Biochemist: Which surface of the target, prefoldin subunit 4 from Rhabditomorpha, does this minibinder cover?

The target sequence: MYGYIMLCPKFRTMSAPTVTTADQQLINKFARLHQNFSQIKEEIKELSNDLLNINEAADELMLLEEEDSDSIPFRIGQTFVHFDSETMTSKLDQLKEETEQKIKDLTAQNASSQQEMGELKRTLYAKFGDRINLESDKD

The starting binder: SDDEDEEIKSKLESILDKLENGNTEGASEKISEVVDMIENADEPMSEEATILLLEAVFMLANQ

Folding the sequences together gives this model.
């Protein structure tokens, strides 16, 4: 009689780790972090576009000021509303600062979330990597 | 319950099928809905359902 004891049945019968309640909570946390990260990333993209539009409006205002305009038309839907150039400059500066601060805050949140997701991914992959089928592993 | 577990597995298999075909549209939101179902369930989900969830999240995170 040979072989089977030397193949260490004890090691072969040691199944992959079972999924505990704590593991389930980590997996759920990972899923929620990823969803939050994706939403915030999209919001940053939208705010970055808003910032470009704000900067373009500020450039246009500078050109109008060079033309000695007393009143600057501003489009709201299908109508124009007129503001003086000092009021428009102040509103654009304020909107720019608020937009930049929001982007900064959201970027910091996503950097923290990305770090936490990386730690969760490493932990979960170390424990369960052999039990999941990743498409990139097919050849 | 067994009915809840089968519903969760079915949803996750559908999500995985879309991801395997390169369709990531709304996947993160759908996975979050499955997590809501799991967290509101009276009993823990099966090990099979949990591994399907992990596979879906890993596949999406690797996109």
């Amino acid at each position: 009689m040979y072989g089977y004891i030397m193949l260490c049945p004890k090691f072969r019968t040691m199944s992959a780790p079972t999924v505990t309640t704590a593991d389930q909570q980590l997996i759920n946390k990972f899923a929620r972090l990823h969803q939050n990260f994706s939403q915030i990333k999209e919001e940053i993209k939208e705010l970055s576009n808003d910032l470009l539009n704000i900067n373009e409006a500020a450039d246009e205002l500078m050109l109008l000021e060079e033309e000695d305009s007393d009143s600057i038309p501003f489009r709201i839907g299908q109508t124009f509303v007129h503001f003086d150039s000092e009021t428009m400059t102040s509103k654009l500066d304020q909107l720019k600062e608020e937009t930049e601060q929001k982007i900064k805050d959201l970027t910091a949140q996503n950097a923290s979330s990305q770090q936490e997701m990386g730690e969760l991914k490493r932990t979960l992959y170390a424990k369960f990597g052999d039990r999941i089928n990743l498409e990139s592993d097919k050849d | 319950s067994d009915d809840e577990d089968e519903e969760i597995k079915s949803k996750l298999e559908s999500i995985l099928d879309k991801l395997e075909n390169g369709n990531t549209e709304g996947a993160s939101e759908k996975i979050s809905e499955v997590v809501d179902m799991i967290e509101n369930a009276d009993e823990p989900m099966s090990e099979e359902a949990t591994i399907l969830l992990l596979e879906a999240v890993f596949m999406l995170a690797n996109q």

Structural biologist: It covers two helical stretches of the target, Gln24 to Ser38 and Lys121 to Ile132, plus loop residues including Val19. The binder's second helix faces target Arg32 and Gln35, while its third lies across largely nonpolar side chains. All structures and binding outcomes here are predictions, not measurements.

Biochemist: Starting from that baseline, what do the binder mutations p.Asp36Glu and p.Glu55Val do?

Structural biologist: The modelled interaction is essentially unchanged. Position 36, in helix two, loses its salt bridge to target Arg32. Position 55, in helix three, trades target Ile132 and Asn133 for Glu135. Neither original contact seems essential.

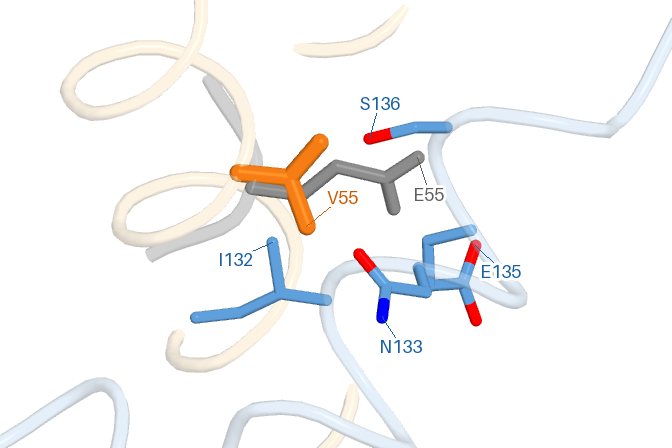
Binder p.Glu55Val near target Ile132, Asn133 and Glu135, with the old side chain gray, the new orange and target residues blue. These views use one predicted model apiece and draw its polar contacts as dashes; some don't hold up in repeat predictions, and the text doesn't count them.

Biochemist: What about p.Glu39Asn with p.Phe58Leu?

Structural biologist: That variant scores below the baseline. Neutral Asn39 only grazes target Arg32, and the salt bridges from both binder positions 36 and 39 disappear. Leu58, smaller than the ring it replaces, loses target Leu124, Tyr125 and Ile132. Either mutation could be responsible.

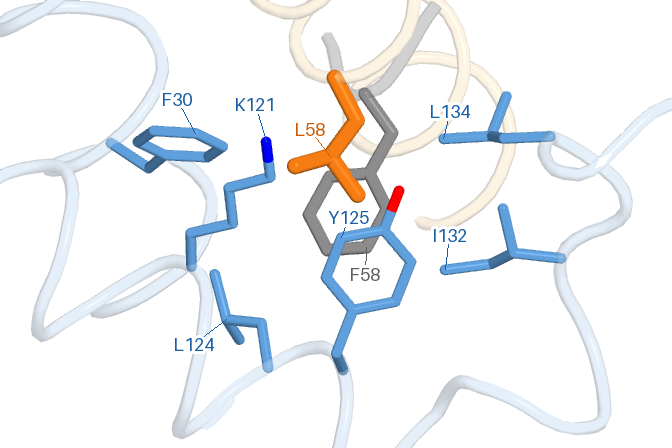
Binder p.Phe58Leu with target Phe30, Leu124, Tyr125 and Ile132.

Biochemist: And p.Leu19Asn with p.Ala61Leu?

Structural biologist: The modelled interaction gets weaker. Leu61 gains contact with target Phe30 and Lys121, but binder Glu47 loses target Val19. Binder position 19 stays off the interface, although a polar residue there might unsettle the binder's own fold.

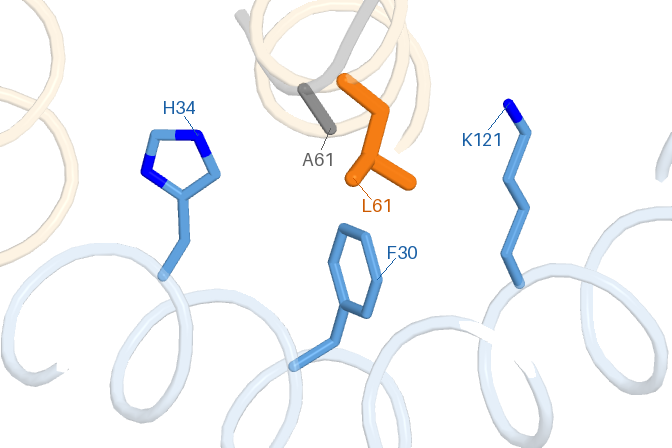
Binder p.Ala61Leu with target Phe30, His34 and Lys121.

Biochemist: How do p.Glu39Asn, p.Glu55Lys and p.Asn62Ala fare together?

Structural biologist: They score below the baseline. Asn39 exchanges the salt bridge for a hydrogen bond to target Asn28, Lys55 retains only target Ile132, and Ala62 cannot hydrogen-bond to target Lys121. Binder Ser28 also loses its contacts, so the cost cannot be assigned.

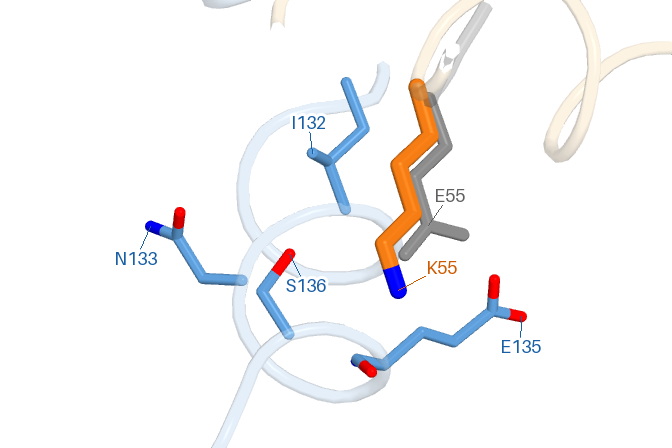
Binder p.Glu55Lys with target Ile132 and Asn133.

Biochemist: What happens with p.Leu54Asp and p.Asn62Ile?

Structural biologist: The variant scores far below the baseline, with no reliable placement on the target. Leu54 normally sits among target Ile27, Leu124, Phe128 and Ile132, where burying a charge is probably costly. Ile62 also removes a hydrogen-bonding side chain.

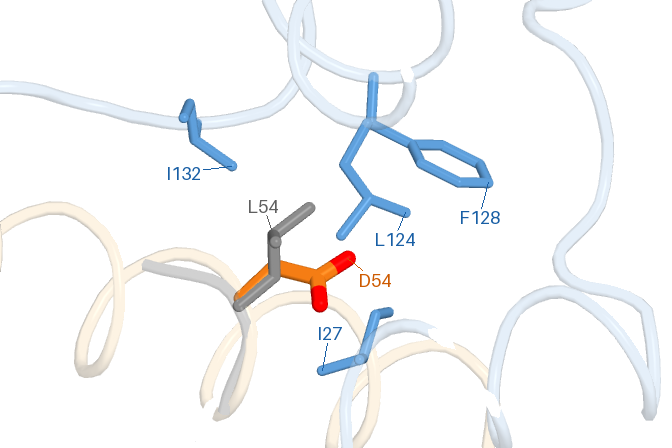
Binder p.Leu54Asp, overlaid on the earlier pose, with target Ile27, Leu124, Phe128 and Ile132.

Biochemist: And p.Ile51Val, p.Leu54Glu and p.Val57Leu?

Structural biologist: The modelled interaction gets much weaker, and the binding position is uncertain. I suspect the charge at 54 again, but the other mutations alter nonpolar contacts too: Ile51 lies against target Val19, Phe128 and Arg131, and Val57 against target Phe30 and Ala31.

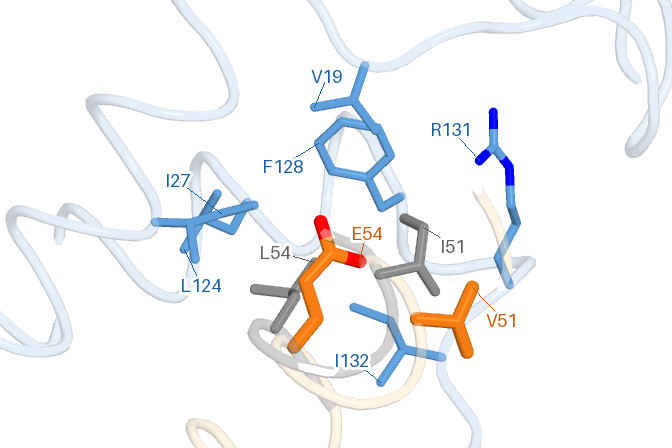
Binder p.Leu54Glu and p.Ile51Val with target Val19, Ile27, Phe128 and Ile132.

Biochemist: Where do p.Thr50Leu, p.Ile51Thr and p.Glu55Arg land?

Structural biologist: Below the baseline. Leu50 keeps target Val19 but lacks the hydroxyl that hydrogen-bonded to target Gln24. Thr51 and Arg55 make no lasting contact, and binder Glu47 lets go of target Val19. A looser hold around that loop is a plausible cause.

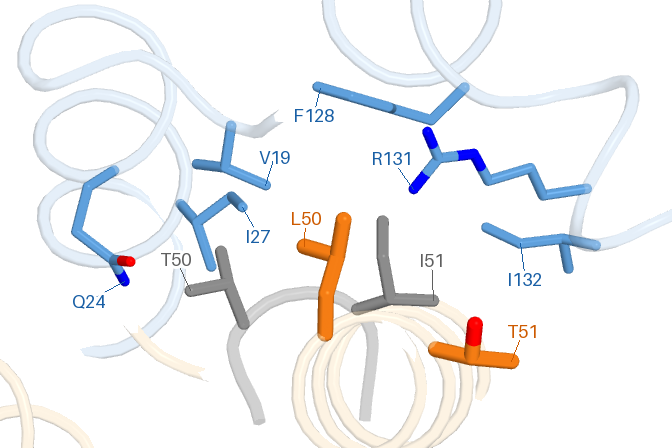
Binder p.Thr50Leu and p.Ile51Thr with target Val19, Gln24 and Phe128.

Biochemist: What does p.Leu54Ile do alongside p.Glu55Ser?

Structural biologist: The modelled interaction weakens. Ile54 keeps target Ile27, Phe128 and Ile132 but misses Leu124, while Ser55 only brushes Ile132. Hydrogen bonds from binder Ser28 and Glu47 also vanish. Isoleucine branches nearer the backbone than leucine, so shape may matter as well as hydrophobicity.

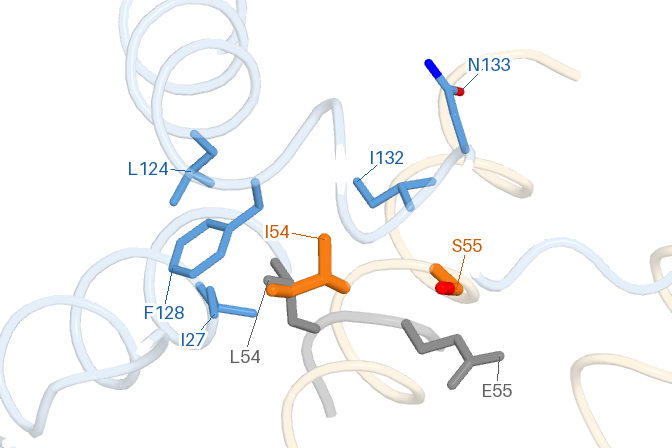
Binder p.Leu54Ile and p.Glu55Ser with target Ile27, Leu124 and Ile132.

Biochemist: How about p.Thr50Ser with p.Val57Ile?

Structural biologist: This variant scores above the baseline and replaces it, carrying both mutations forward. Ser50 preserves the hydrogen bond to target Gln24, which binder Met45 now touches too. Ile57 meets target Phe30 and Ala31 as valine did, perhaps more snugly. Their separate contributions are unknown.

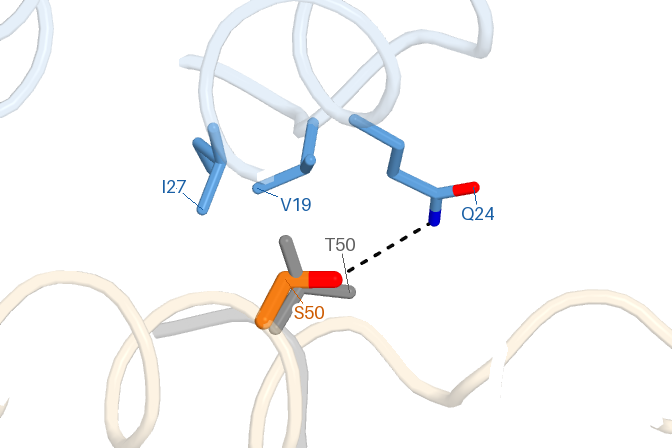
Binder p.Thr50Ser with target Val19, Gln24 and Ile27.

Biochemist: On that baseline, what about p.Ile51Arg and p.Asn62Gln?

Structural biologist: The modelled interaction becomes far weaker. Arg51 abandons target Val19, Phe128 and Arg131 for Glu135, plausibly because a positive charge suits neither nonpolar neighbours nor another arginine. Gln62 loses the hydrogen bond to target Lys121, and binder Phe58 loses target Phe30.

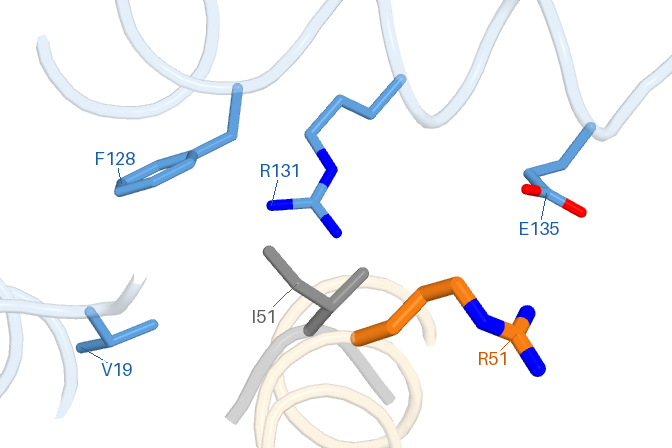
Binder p.Ile51Arg with target Val19, Phe128, Arg131 and Glu135.

Biochemist: And p.Glu20Asp with p.Leu53Phe?

Structural biologist: They score level with the baseline, which stays. Position 20, in helix one, is off the interface either way. Phe53 adds target Asn28 and Ala31 to leucine's Ile27 contact, but binder Val35 loses that same Asn28, possibly offsetting the gain.

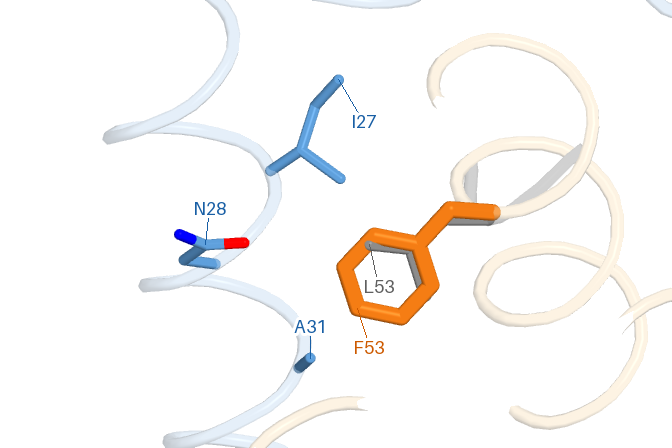
Binder p.Leu53Phe with target Ile27, Asn28 and Ala31.

Biochemist: What comes of p.Asp36Glu, p.Ile38Ser and p.Glu55Gln?

Structural biologist: The modelled interaction holds steady. Glu36 again forfeits the salt bridge, and Ser38 skims target Asn28 as isoleucine did. Gln55 keeps glutamate's contact with target Ile132 and its hydrogen bond to the Asn133 backbone, so that charge appears unnecessary.

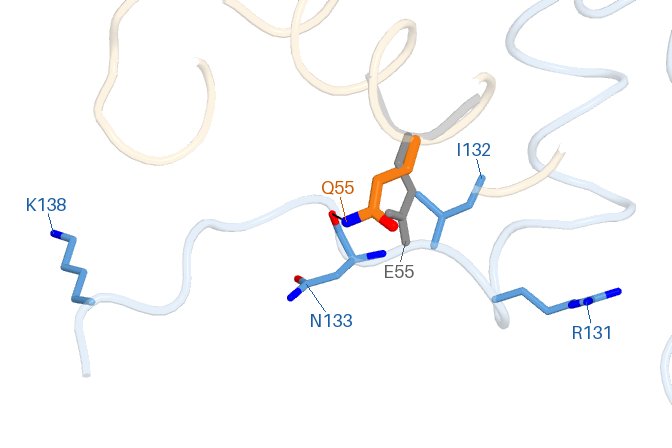
Binder p.Glu55Gln with target Ile132 and Asn133.

Biochemist: What about p.Glu47Asp, p.Ile51Leu and p.Glu55Lys?

Structural biologist: The modelled interaction gets stronger, and all three enter the baseline. The shorter Asp47 gives up a salt bridge to target Arg131, but keeps its hydrogen bond to the target's Val19 backbone and adds Thr18. Leu51 retains isoleucine's partners, and Lys55 touches only target Ile132. Binder Ile38 replaces Met45 against target Gln24. A better fit along the loop might explain the gain, though no mutation is isolated.

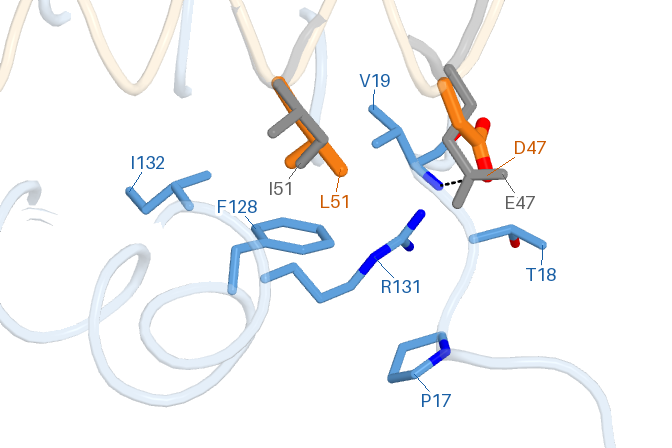
Binder p.Glu47Asp and p.Ile51Leu with target Thr18, Val19, Phe128 and Arg131.

Biochemist: From there, how do p.Val35Gln and p.Leu54Thr fare?

Structural biologist: They score far below the baseline, and no dependable complex emerges. Both make nonpolar positions more polar: Val35 rests against target Asn28 and Arg32, and Leu54 fills the hydrophobic pocket. Threonine is probably too small and polar for that pocket, though Gln35 may contribute.

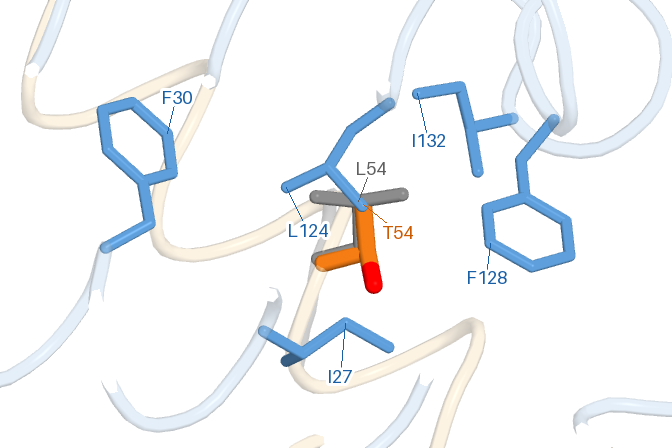
Binder p.Leu54Thr with target Ile27, Leu124, Phe128 and Ile132.

Biochemist: And p.Glu20Ser with p.Glu39Ala?

Structural biologist: The modelled interaction is weaker. Ala39 cannot form the salt bridge and hardly reaches target Arg32. Since position 20 makes no lasting contact before or after, the lost charge pair is the likelier cause, consistent with both Asn39 variants.

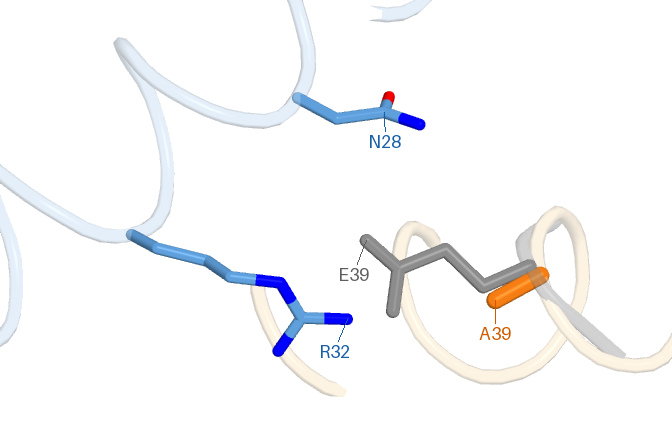
Binder p.Glu39Ala with target Asn28 and Arg32.

Biochemist: What do p.Ser32Lys and p.Ile57Val do?

Structural biologist: The variant scores about the same as the baseline. Lys32 still touches target Gln35 but loses serine's hydrogen bond to it and brings a like charge near target Arg32. Val57 keeps target Phe30 and Ala31 and adds His34. The effects may be small or may cancel.

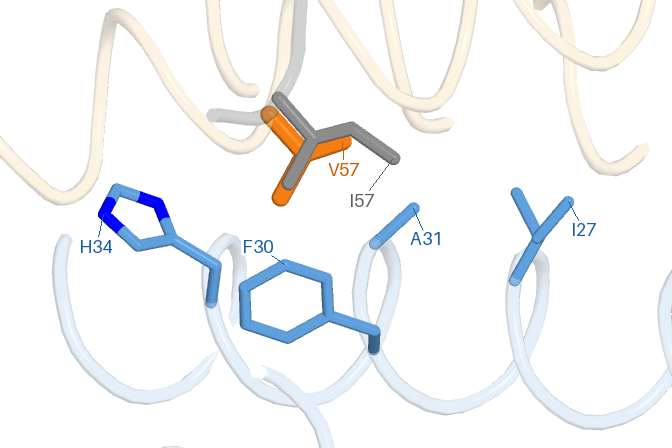
Binder p.Ile57Val with target Phe30, Ala31 and His34.

Biochemist: How about p.Val35Tyr with p.Glu39Leu?

Structural biologist: The modelled interaction weakens greatly. Tyr35 adds target Ala31 to valine's contacts, but Leu39 makes none, and both salt bridges to target Arg32 disappear. Binder Ile38 and Asp47 also lose contacts. The bulky ring may shift the binder, compounding the missing charge.

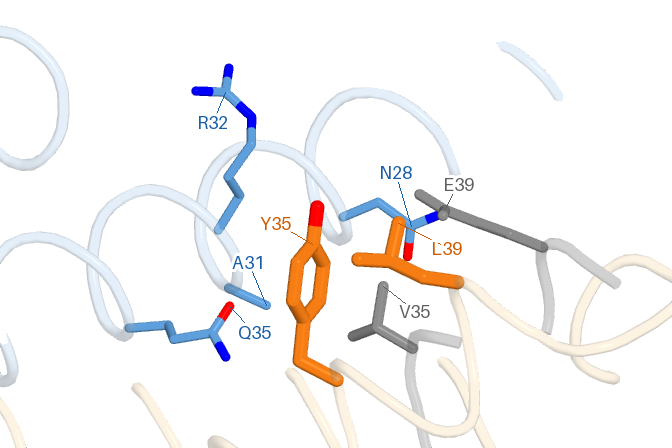
Binder p.Val35Tyr and p.Glu39Leu with target Asn28, Ala31 and Arg32.

Biochemist: And p.Ser32Val with p.Lys55Gln?

Structural biologist: They score on a par with the baseline. Val32 swaps a hydrogen bond for van der Waals contact with target Arg32, still touching target Gln35. Gln55 loses target Ile132. Both positions seem forgiving.

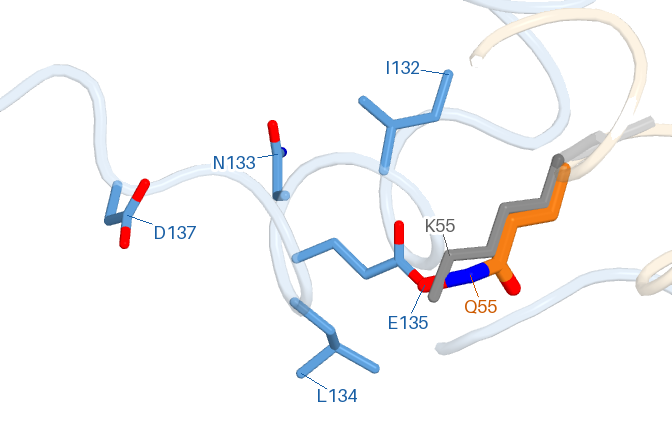
Binder p.Lys55Gln with target Ile132 and Asn133.

Biochemist: What happens with p.Val35Gln, p.Ser50Leu and p.Phe58Trp?

Structural biologist: The variant scores far below the baseline, without a trustworthy binding arrangement. Gln35 makes a small nonpolar site polar, Leu50 removes the hydroxyl serving target Gln24, and tryptophan may overfill the space between target Phe30, Leu124 and Tyr125. Any of them could be responsible.

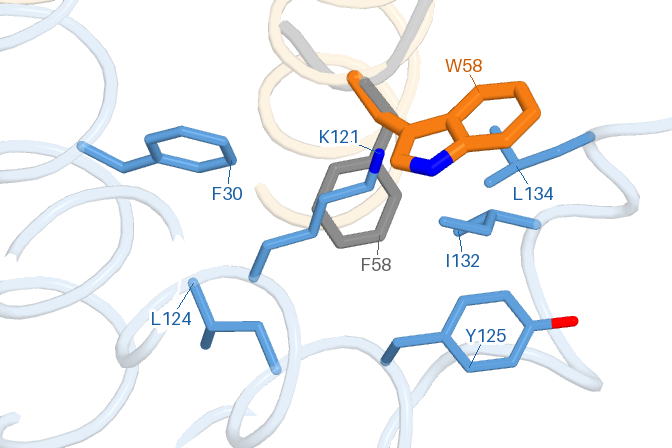
Binder p.Phe58Trp, overlaid on the earlier pose, with target Phe30, Leu124 and Tyr125.

Biochemist: Which design comes out best overall?

Structural biologist: The one carrying p.Glu47Asp, p.Thr50Ser, p.Ile51Leu, p.Glu55Lys and p.Val57Ile. It scores above the start, with a well-defined predicted interface.

Its sequence: SDDEDEEIKSKLESILDKLENGNTEGASEKISEVVDMIENADEPMSDEASLLLLKAIFMLANQ

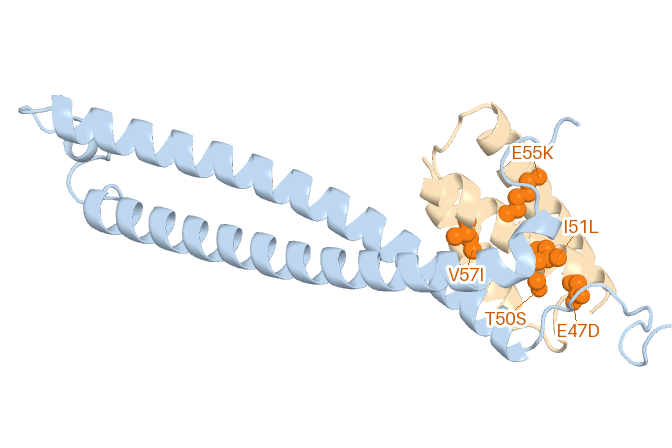
The final complex, with the target pale blue, the binder pale orange and side chains differing from the start as orange spheres.

Biochemist: So what does this target want from a binder?

Structural biologist: The predictions favor a close-fitting nonpolar face on helix three. That means leucine at 54 among target Ile27, Leu124, Phe128 and Ile132, phenylalanine at 58 by target Phe30 and Tyr125, leucine or isoleucine at 51, and isoleucine or valine at 57.

Around it, they favor an acidic residue at 47 for the target's Val19 backbone, a small hydroxyl at 50 for target Gln24, and asparagine at 62 for target Lys121. On helix two, they favor compact valine at 35 and glutamate at 39, paired with target Arg32. Binder positions 32, 36 and 55 look more permissive.

They argue against polar or charged residues at 51 and 54, larger side chains at 35, resizing Phe58, and removing the charge at 39. Because every variant combines mutations, these preferences remain inferences.